The target was the bacterial type II toxin-antitoxin system HigB family toxin.

Target sequence: MRVISEKTLRTFWERYPTAEKPLQAWLAEVKRAQWASPAQVKTRFPNASIIRDNRLVFDIGGTRFRLVVWINYTHQAIYVKWFGTHAEYDRIDVERVEP

Starting minibinder sequence: DDDLELFIAVASEINEEEDDPDLAIIIRALQRVLRHRRRHHHHHYRNNQDMYQSVSQAAFNPQHGQEAQQHRDRLEPKFPRYFQRYLQFKRENQ

Structure prediction before any mutation:
Amino acid sequence: MRVISEKTLRTFWERYPTAEKPLQAWLAEVKRAQWASPAQVKTRFPNASIIRDNRLVFDIGGTRFRLVVWINYTHQAIYVKWFGTHAEYDRIDVERVEP
Amino acid sequence: DDDLELFIAVASEINEEEDDPDLAIIIRALQRVLRHRRRHHHHHYRNNQDMYQSVSQAAFNPQHGQEAQQHRDRLEPKFPRYFQRYLQFKRENQ
């Protein structure tokens, strides 16, 4: 799938250096993936949280970080919305956050 | 709904390469539209012309697109170009 964008992910691990390897691993998986549904995402990432309106939350680096994305399954695109620590994630509105 | 969010995503990726301040104004306006619309309201556009009109109207809506509306005479003529780039993305990624 196309990730919008890899440059955005790089800005996240520049801010959180310990996120670099887990974000790169996540990116490599997603680039190879051809997910057609949230169920297929959860098969690969069982701990992913399905939010409404095609938003998903991934656990990155174990429980340390959260990555919020929007997925378009028809066009095979992932729009990166937000990234931060677990504590920061608890303070956002995951359904409304925009880059 | 999905088409508007896809437009914003594609425009954002384009602008990472082009660094066009006028496209950035349009993106910010449309992101505010997404942030404030009803979460359960999904709208499928019937065709590309309907989508074009709806997205353009949203981008230049004074309530969320105050910056874009202020510069409408400069920005609106550029909108067809940005929309065509989005349509190209859709054709290539079907």
């Amino acid at each position: 799938m196309r990730v919008i964008s890899e440059k955005t992910l790089r800005t996240f691990w520049e801010r959180y250096p310990t996120a670099e390897k887990p974000l790169q691993a996540w990116l490599a998986e997603v680039k190879r993936a051809q997910w057609a549904s949230p169920a297929q995402v959860k098969t690969r990432f069982p701990n992913a949280s399905i939010i409404r309106d095609n938003r998903l939350v991934f656990d990155i680096g174990g429980t340390r970080f959260r990555l919020v994305v929007w997925i378009n399954y028809t066009h095979q695109a992932i729009y990166v919305k937000w990234f931060g620590t677990h504590a920061e994630y608890d303070r956002i509105d995951v359904e409304r956050v925009e880059p | 709904d999905d088409d508007l969010e896809l437009f914003i995503a594609v425009a954002s990726e384009i602008n990472e390469e082009e660094d066009d301040p006028d496209l950035a104004i349009i993106i910010r306006a449309l992101q505010r539209v997404l942030r404030h619309r009803r979460r359960h309201h999904h709208h499928h556009y019937r065709n590309n012309q309907d989508m074009y009109q709806s997205v353009s109207q949203a981008a230049f809506n004074p309530q969320h697109g105050q910056e874009a509306q202020q510069h409408r005479d400069r920005l609106e003529p550029k909108f067809p170009r940005y929309f065509q780039r989005y349509l190209q993305f859709k054709r290539e990624n079907q």

All structures and binding outcomes described here were computational predictions, not measured results.

The first variant combined L6P and F89L. In the binder, Leu6 of helix 1 lay against the target's Trp70 and His75, and Phe89 of helix 4 against its Arg2. The pair was strongly disfavored by the calculation, and no reliable binding geometry emerged. Proline may have distorted helix 1, or leucine may have covered the arginine less well than a flat ring.

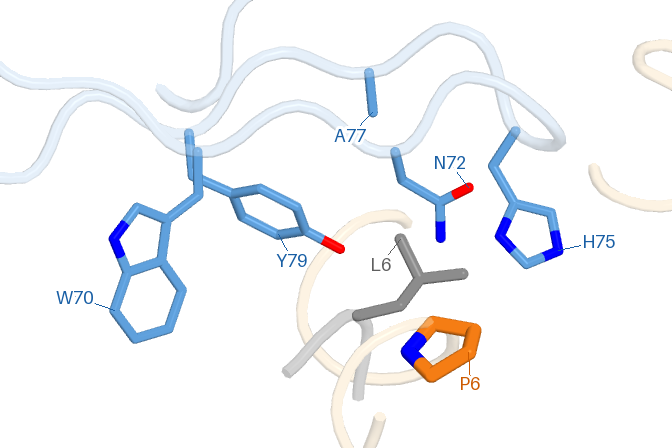
L6P near target Trp70, His75 and Tyr79, with the old side chain gray, the new one orange and target residues blue. Dashes in these pictures mark polar contacts in a single prediction; the text goes by what most predictions agree on, which may be fewer bonds.

L6F came next, with E16R. Binder Leu6 touched the target's Trp70 and His75, while Glu16, further along helix 1, hydrogen-bonded to target Ser5 and Thr8 and met target Lys7 through packing and a backbone hydrogen bond. Predicted affinity was far lower than for the starting design. The binder could not be placed with confidence; plausible causes were crowding by phenylalanine and a new positive charge beside the target's lysine.

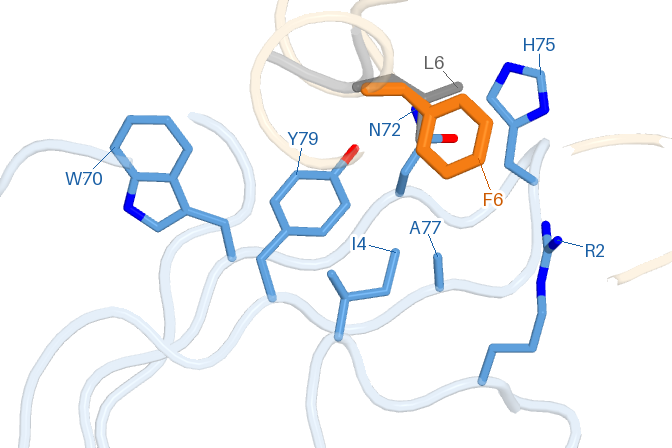
L6F among target residues including Trp70, Asn72 and His75.

H44R replaced a binder loop histidine that had no steady contact with the target. It was predicted to be neutral and was not kept. The arginine grazed target Thr74, while binder His42 lost its hydrogen bond to target Asp53, which suggested that little depended on this loop.

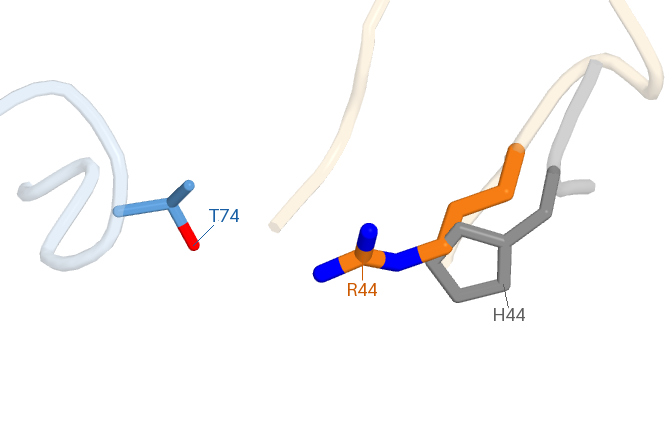
H44R beside target Thr74.

E13L altered a helix 1 glutamate that formed a salt bridge with target Arg2 and rested against target Ile4. The variant scored far below the starting design and had no dependable bound structure. Leucine could in principle have preserved the nonpolar contact, so loss of the charge pair was the likely cause.

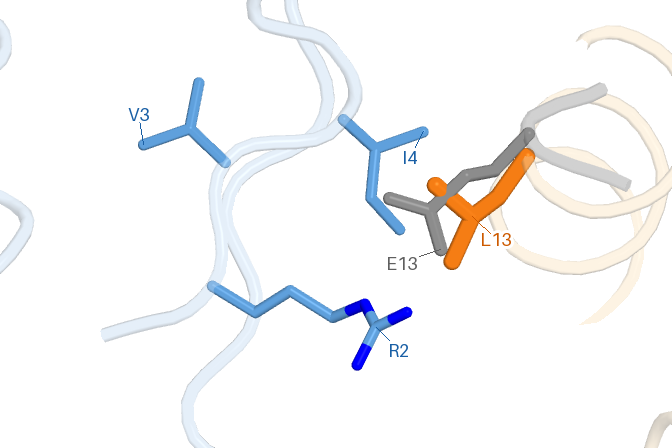
E13L laid onto the earlier design's pose, with target Arg2, Val3 and Ile4.

S12D was paired with D73G. Binder Ser12, in helix 1, hydrogen-bonded to target Tyr79, whereas binder Asp73, in helix 4, had no lasting target contact. The pair was predicted to improve binding, and this became the best design so far. Asp12 kept the hydrogen bond and added packing against the tyrosine, while Gly73 stayed out of contact. Elsewhere, binder Asp2 gained a hydrogen bond to target Asn54, binder Phe89 reached target Ala77, and binder His42 lost contact with target Asp53. A carboxylate is a good acceptor for a tyrosine hydroxyl and may have helped, but neither replacement was tested alone.

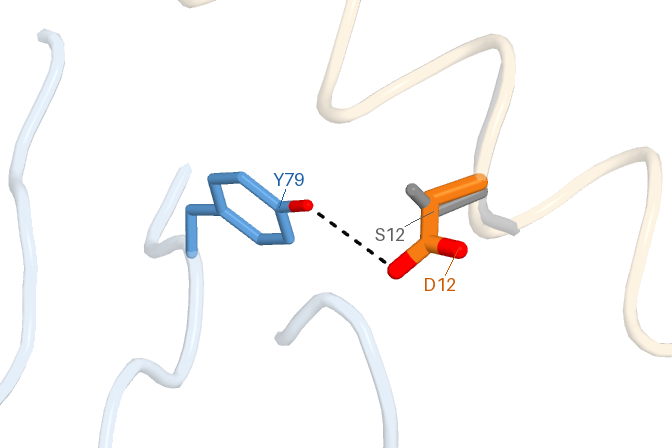
S12D beside target Tyr79.

On this new background, E5D and E16K changed two helix 1 glutamates. Binder Glu5 packed against and hydrogen-bonded to target Trp70, and formed a salt bridge with target Lys81, although it lay near the like charge of target Glu98. Binder Glu16 engaged the target's Ser5, Lys7 and Thr8. The combination was predicted to be highly deleterious, and its placement was uncertain. Aspartate may have been too short to reach its partners, and a charged lysine side chain cannot accept hydrogen bonds as glutamate does.

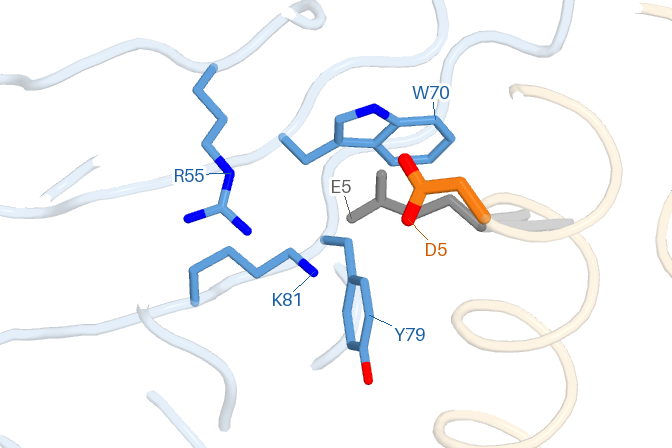
E5D laid onto the earlier design's pose, with target Arg55, Trp70, Tyr79 and Lys81.

E5M and E13H replaced the binder glutamates that paired with the target's Lys81 and Arg2, respectively. This variant scored far below the best design so far. No trustworthy contacts could be read from it, but neither methionine nor histidine carries a negative charge, so both salt bridges were presumably lost.

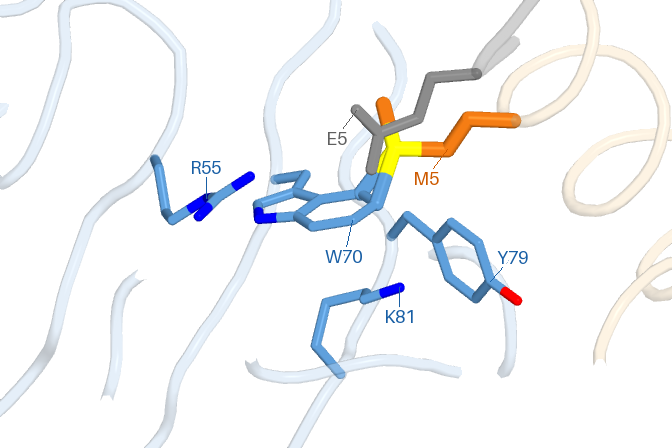
E5M near target Arg55, Trp70, Tyr79 and Lys81.

E5Y was combined with A9V. Binder Glu5 met the target's Trp70 and Lys81, and Ala9, one helical turn away, sat against target Tyr79. The replacements were predicted to impair binding severely, leaving no well-defined complex. Tyrosine lacked the charge to pair with the lysine, and the branched valine may have been too large for the space that alanine filled.

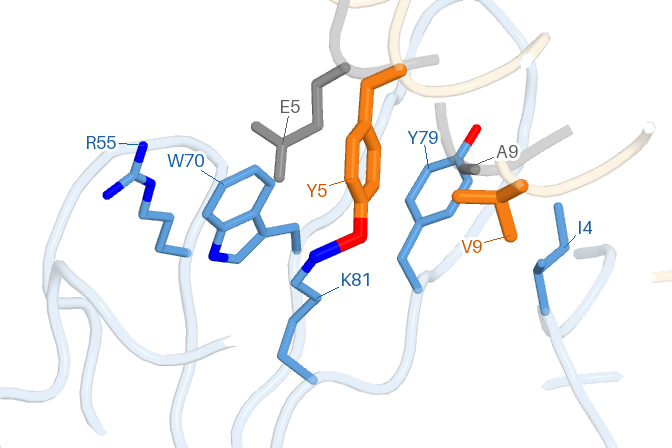
E5Y and A9V with target residues including Ile4, Trp70, Tyr79 and Lys81.

Q31W changed a helix 2 glutamine that had hydrogen-bonded to target Tyr79 in the starting design but by now only brushed it. Predicted affinity was much lower, and the calculation found no convincing way to seat the binder. Losing so light a contact hardly explained this; more probably, the bulky indole did not fit near the target's tyrosine.

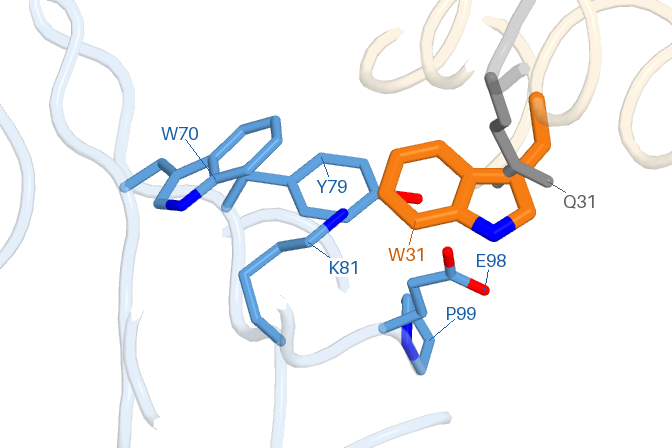
Q31W near target Trp70, Tyr79, Lys81, Glu98 and Pro99.

D2W and L6F were made together near the start of helix 1. Both original residues touched target Trp70, with binder Asp2 also hydrogen-bonding to target Asn54 and binder Leu6 contacting target His75. The calculation strongly disfavored the variant and left its binding mode unresolved. Two larger rings may have crowded the target's tryptophan, and the bond to the asparagine was probably lost as well.

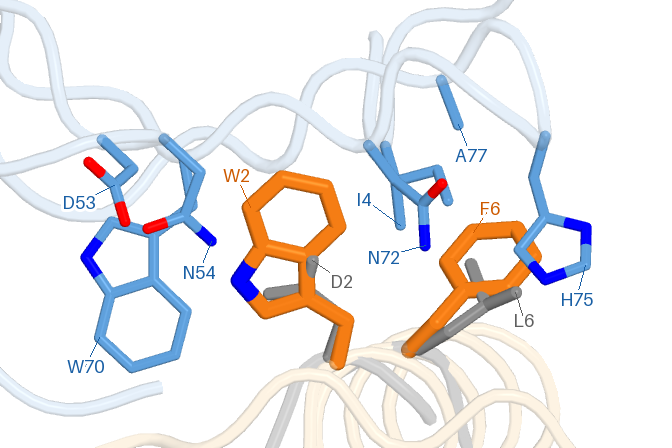
D2W and L6F with target residues including Asn54, Trp70 and His75.

H44R was then tried on the background containing Asp12 and Gly73, where the binder's loop histidine still had no stable target contact. Predicted affinity was essentially unchanged, and histidine was retained. The arginine found no steady partner either, consistent with a position outside the interface.

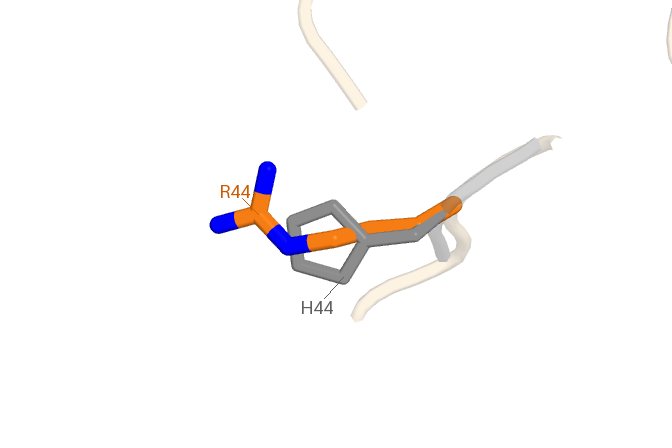
H44R, with no target residue close enough to be drawn.

E5L and V10I both lay in helix 1, where binder Glu5 engaged the target's Trp70 and Lys81 and binder Val10 lightly touched target Ile4. The pair was predicted to be strongly deleterious and gave no reliable complex. Leucine could supply neither of the glutamate's polar interactions, a likely cost, although the extra bulk of isoleucine could also have contributed.

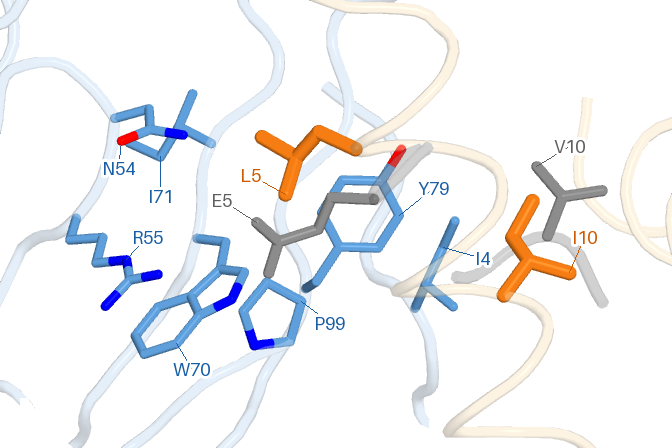
E5L and V10I with target residues including Ile4, Arg55, Trp70 and Tyr79.

In helix 4, F89L was joined by N93K. Binder Phe89 lay against the target's Arg2 and Ala77, and binder Asn93 made glancing contact with the target's Arg2, Thr74 and His75. The variant scored far below the best design so far, and its position on the target was uncertain. The smaller leucine may have loosened the packing, while the lysine may have been repelled by the target's arginine.

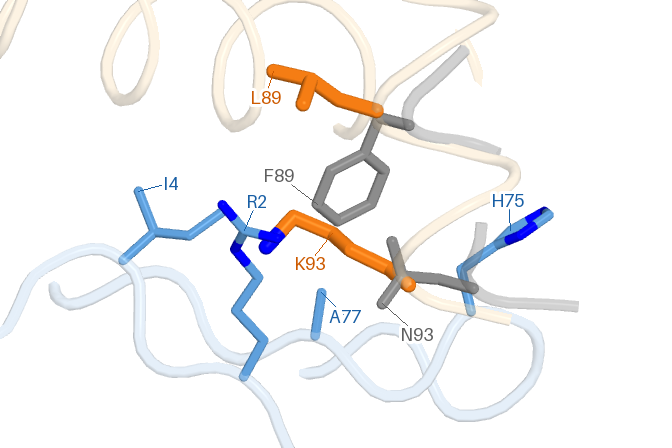
F89L and N93K laid onto the earlier design's pose, with target Arg2, Ile4, His75 and Ala77.

S56Y and K90R replaced a helix 3 serine with no steady target contact and a helix 4 lysine that leaned against target His75. They were predicted to impair binding and were not kept. Binder Tyr56 remained out of contact and Arg90 still met the histidine, but neighboring Phe89 lost its packing against target Ala77. That loss may have accounted for the decline, though it could not be assigned to either replacement.

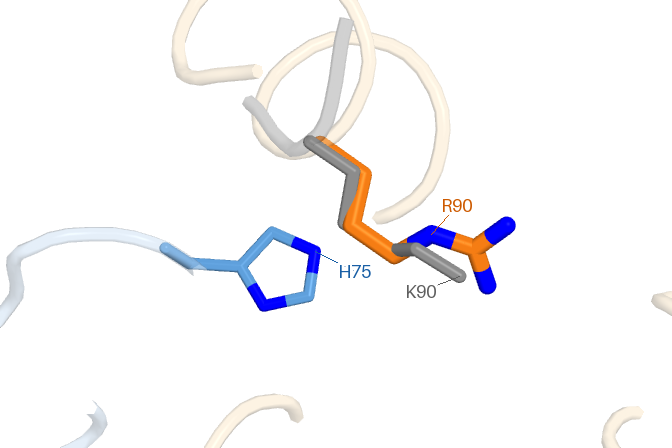
K90R beside target His75.

P80Q replaced a helix 4 proline that made no persistent contact with the target. The variant was favored by the calculation and became the best design so far. Binder Gln80 had no steady target partner either, so contacts did not explain the gain. Unlike proline, glutamine has a backbone NH for helical hydrogen bonding, and it may have steadied the helix carrying binder Phe89 and Lys90.

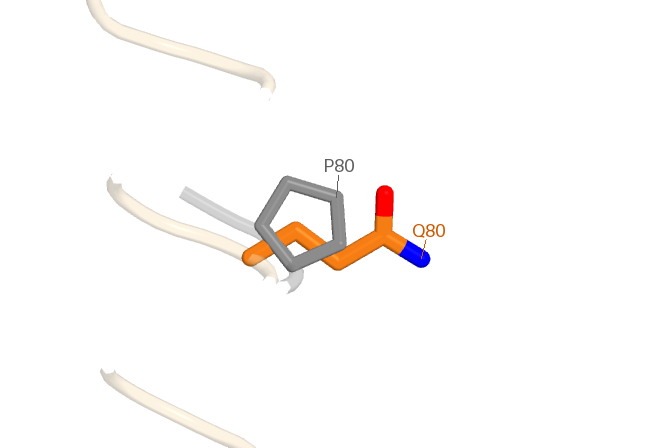
P80Q, with no target residue near enough to be shown.

With Gln80 carried forward, K90V changed the binder lysine that lay against target His75. The replacement was predicted to be neutral, and lysine stayed. Valine maintained the contact, suggesting that the histidine needed only some aliphatic surface from this position and not a positive charge.

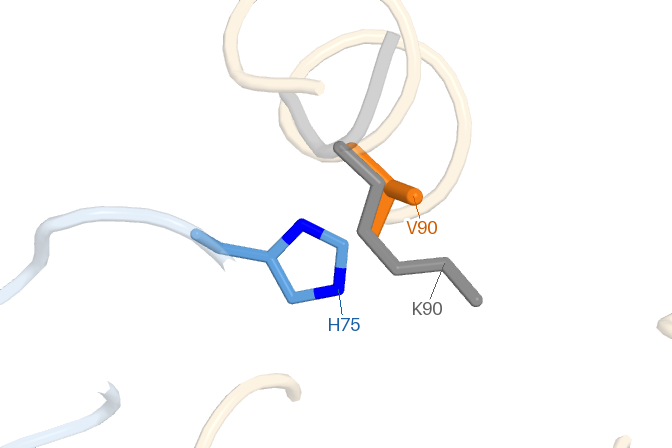
K90V beside target His75.

D12W and E16I replaced two acidic residues of helix 1. Binder Asp12 hydrogen-bonded to and lay against target Tyr79, and binder Glu16 hydrogen-bonded to the target's Ser5 and Thr8 while touching its Lys7. Predicted affinity was far lower. In the modelled complex, Trp12 contacted the target's Tyr79 and Pro99 and Ile16 still touched its Lys7, but the hydrogen bonds at both positions were gone. Nonpolar contact apparently could not make up for them.

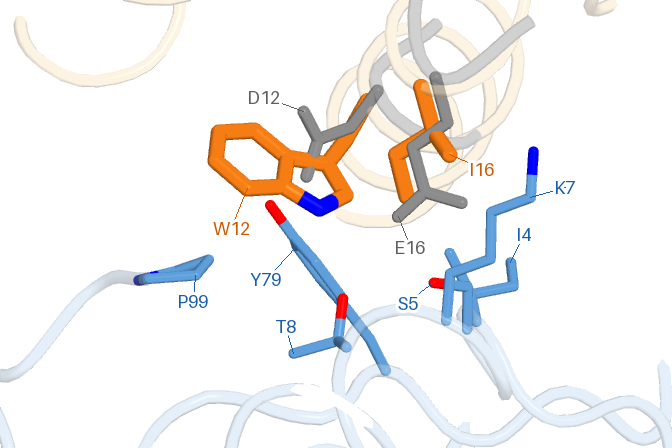
D12W and E16I with target residues including Ser5, Lys7, Thr8, Tyr79 and Pro99.

E16H was combined with F89L, changing the binder glutamate at the target's Ser5, Lys7 and Thr8 and the binder phenylalanine at the target's Arg2 and Ala77. The variant was heavily disfavored by the calculation, with no credible bound arrangement. Histidine may have been a poorer partner for the two hydroxyls, but the loss of the phenyl ring could equally have been responsible.

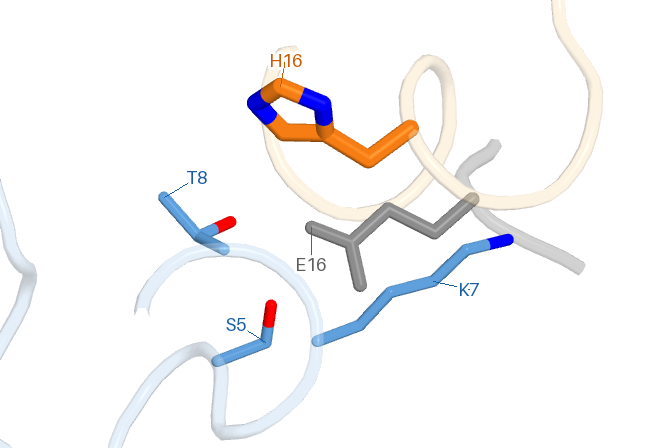
E16H near target Ser5, Lys7 and Thr8.

F89K, made alone, replaced the same binder ring that rested against the target's Arg2 and Ala77. It was predicted to impair binding greatly, and the binder's placement became unreliable. An aromatic face can lie flat against an arginine, whereas lysine probably gave up that packing and brought two positive charges together.

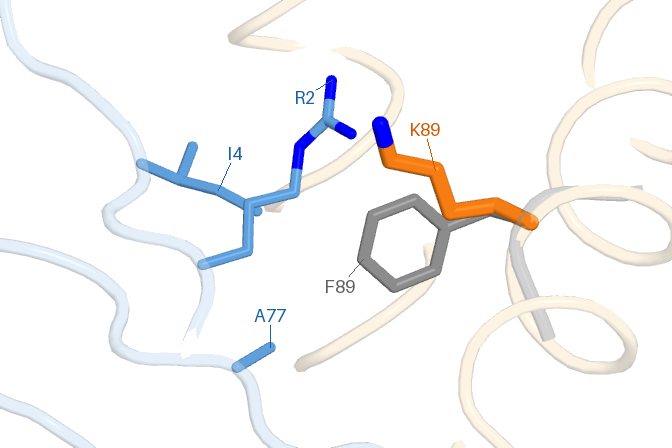
F89K laid onto the earlier design's pose, with target Arg2, Ile4 and Ala77.

The best design overall carried S12D, D73G and P80Q. Its predicted affinity was far higher than that of the starting design, and its interface was modelled with confidence.

Final sequence: DDDLELFIAVADEINEEEDDPDLAIIIRALQRVLRHRRRHHHHHYRNNQDMYQSVSQAAFNPQHGQEAQQHRGRLEPKFQRYFQRYLQFKRENQ

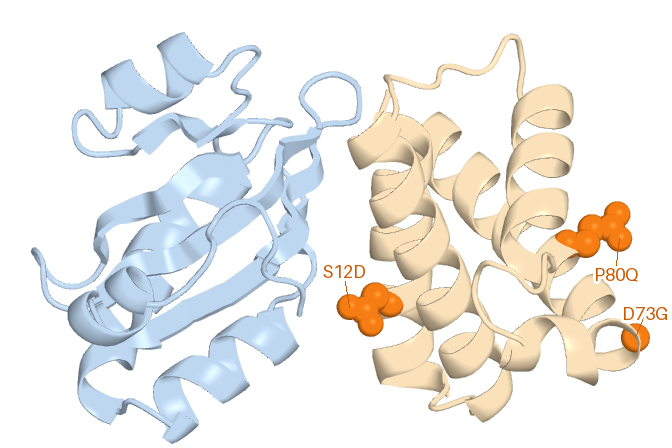
The whole final complex, with the target pale blue, the binder pale orange and the side chains that differ from the start as orange spheres.

Against this target, the predictions favored a binder whose first helix presented acidic side chains to specific partners: Glu5 to target Trp70 and Lys81, Asp12 to target Tyr79, Glu13 to target Arg2, and Glu16 to target Ser5 and Thr8. The evidence was clearest for Glu13, since the others were changed only in pairs. In the final model, binder Asp2 also hydrogen-bonded to target Asn54, and binder Glu17 formed a salt bridge with target Lys7. Between these polar contacts lay modest aliphatic side chains, with binder Leu6 against the target's Trp70 and His75, and binder Ile8 and Ala9 against target Tyr79.

In binder helix 4, the predictions favored phenylalanine at position 89, against the target's Arg2 and Ala77, and glutamine over proline at position 80. Position 90 accepted lysine or valine, and loop position 44 histidine or arginine. The calculations argued against removing or reversing the acidic charges of helix 1, shortening Glu5, placing lysine near target Arg2, and putting tryptophan at position 31. They also disfavored proline at position 6 and larger side chains at positions 2, 6 and 9, although these, like the shortening of Glu5, were seen only alongside another replacement.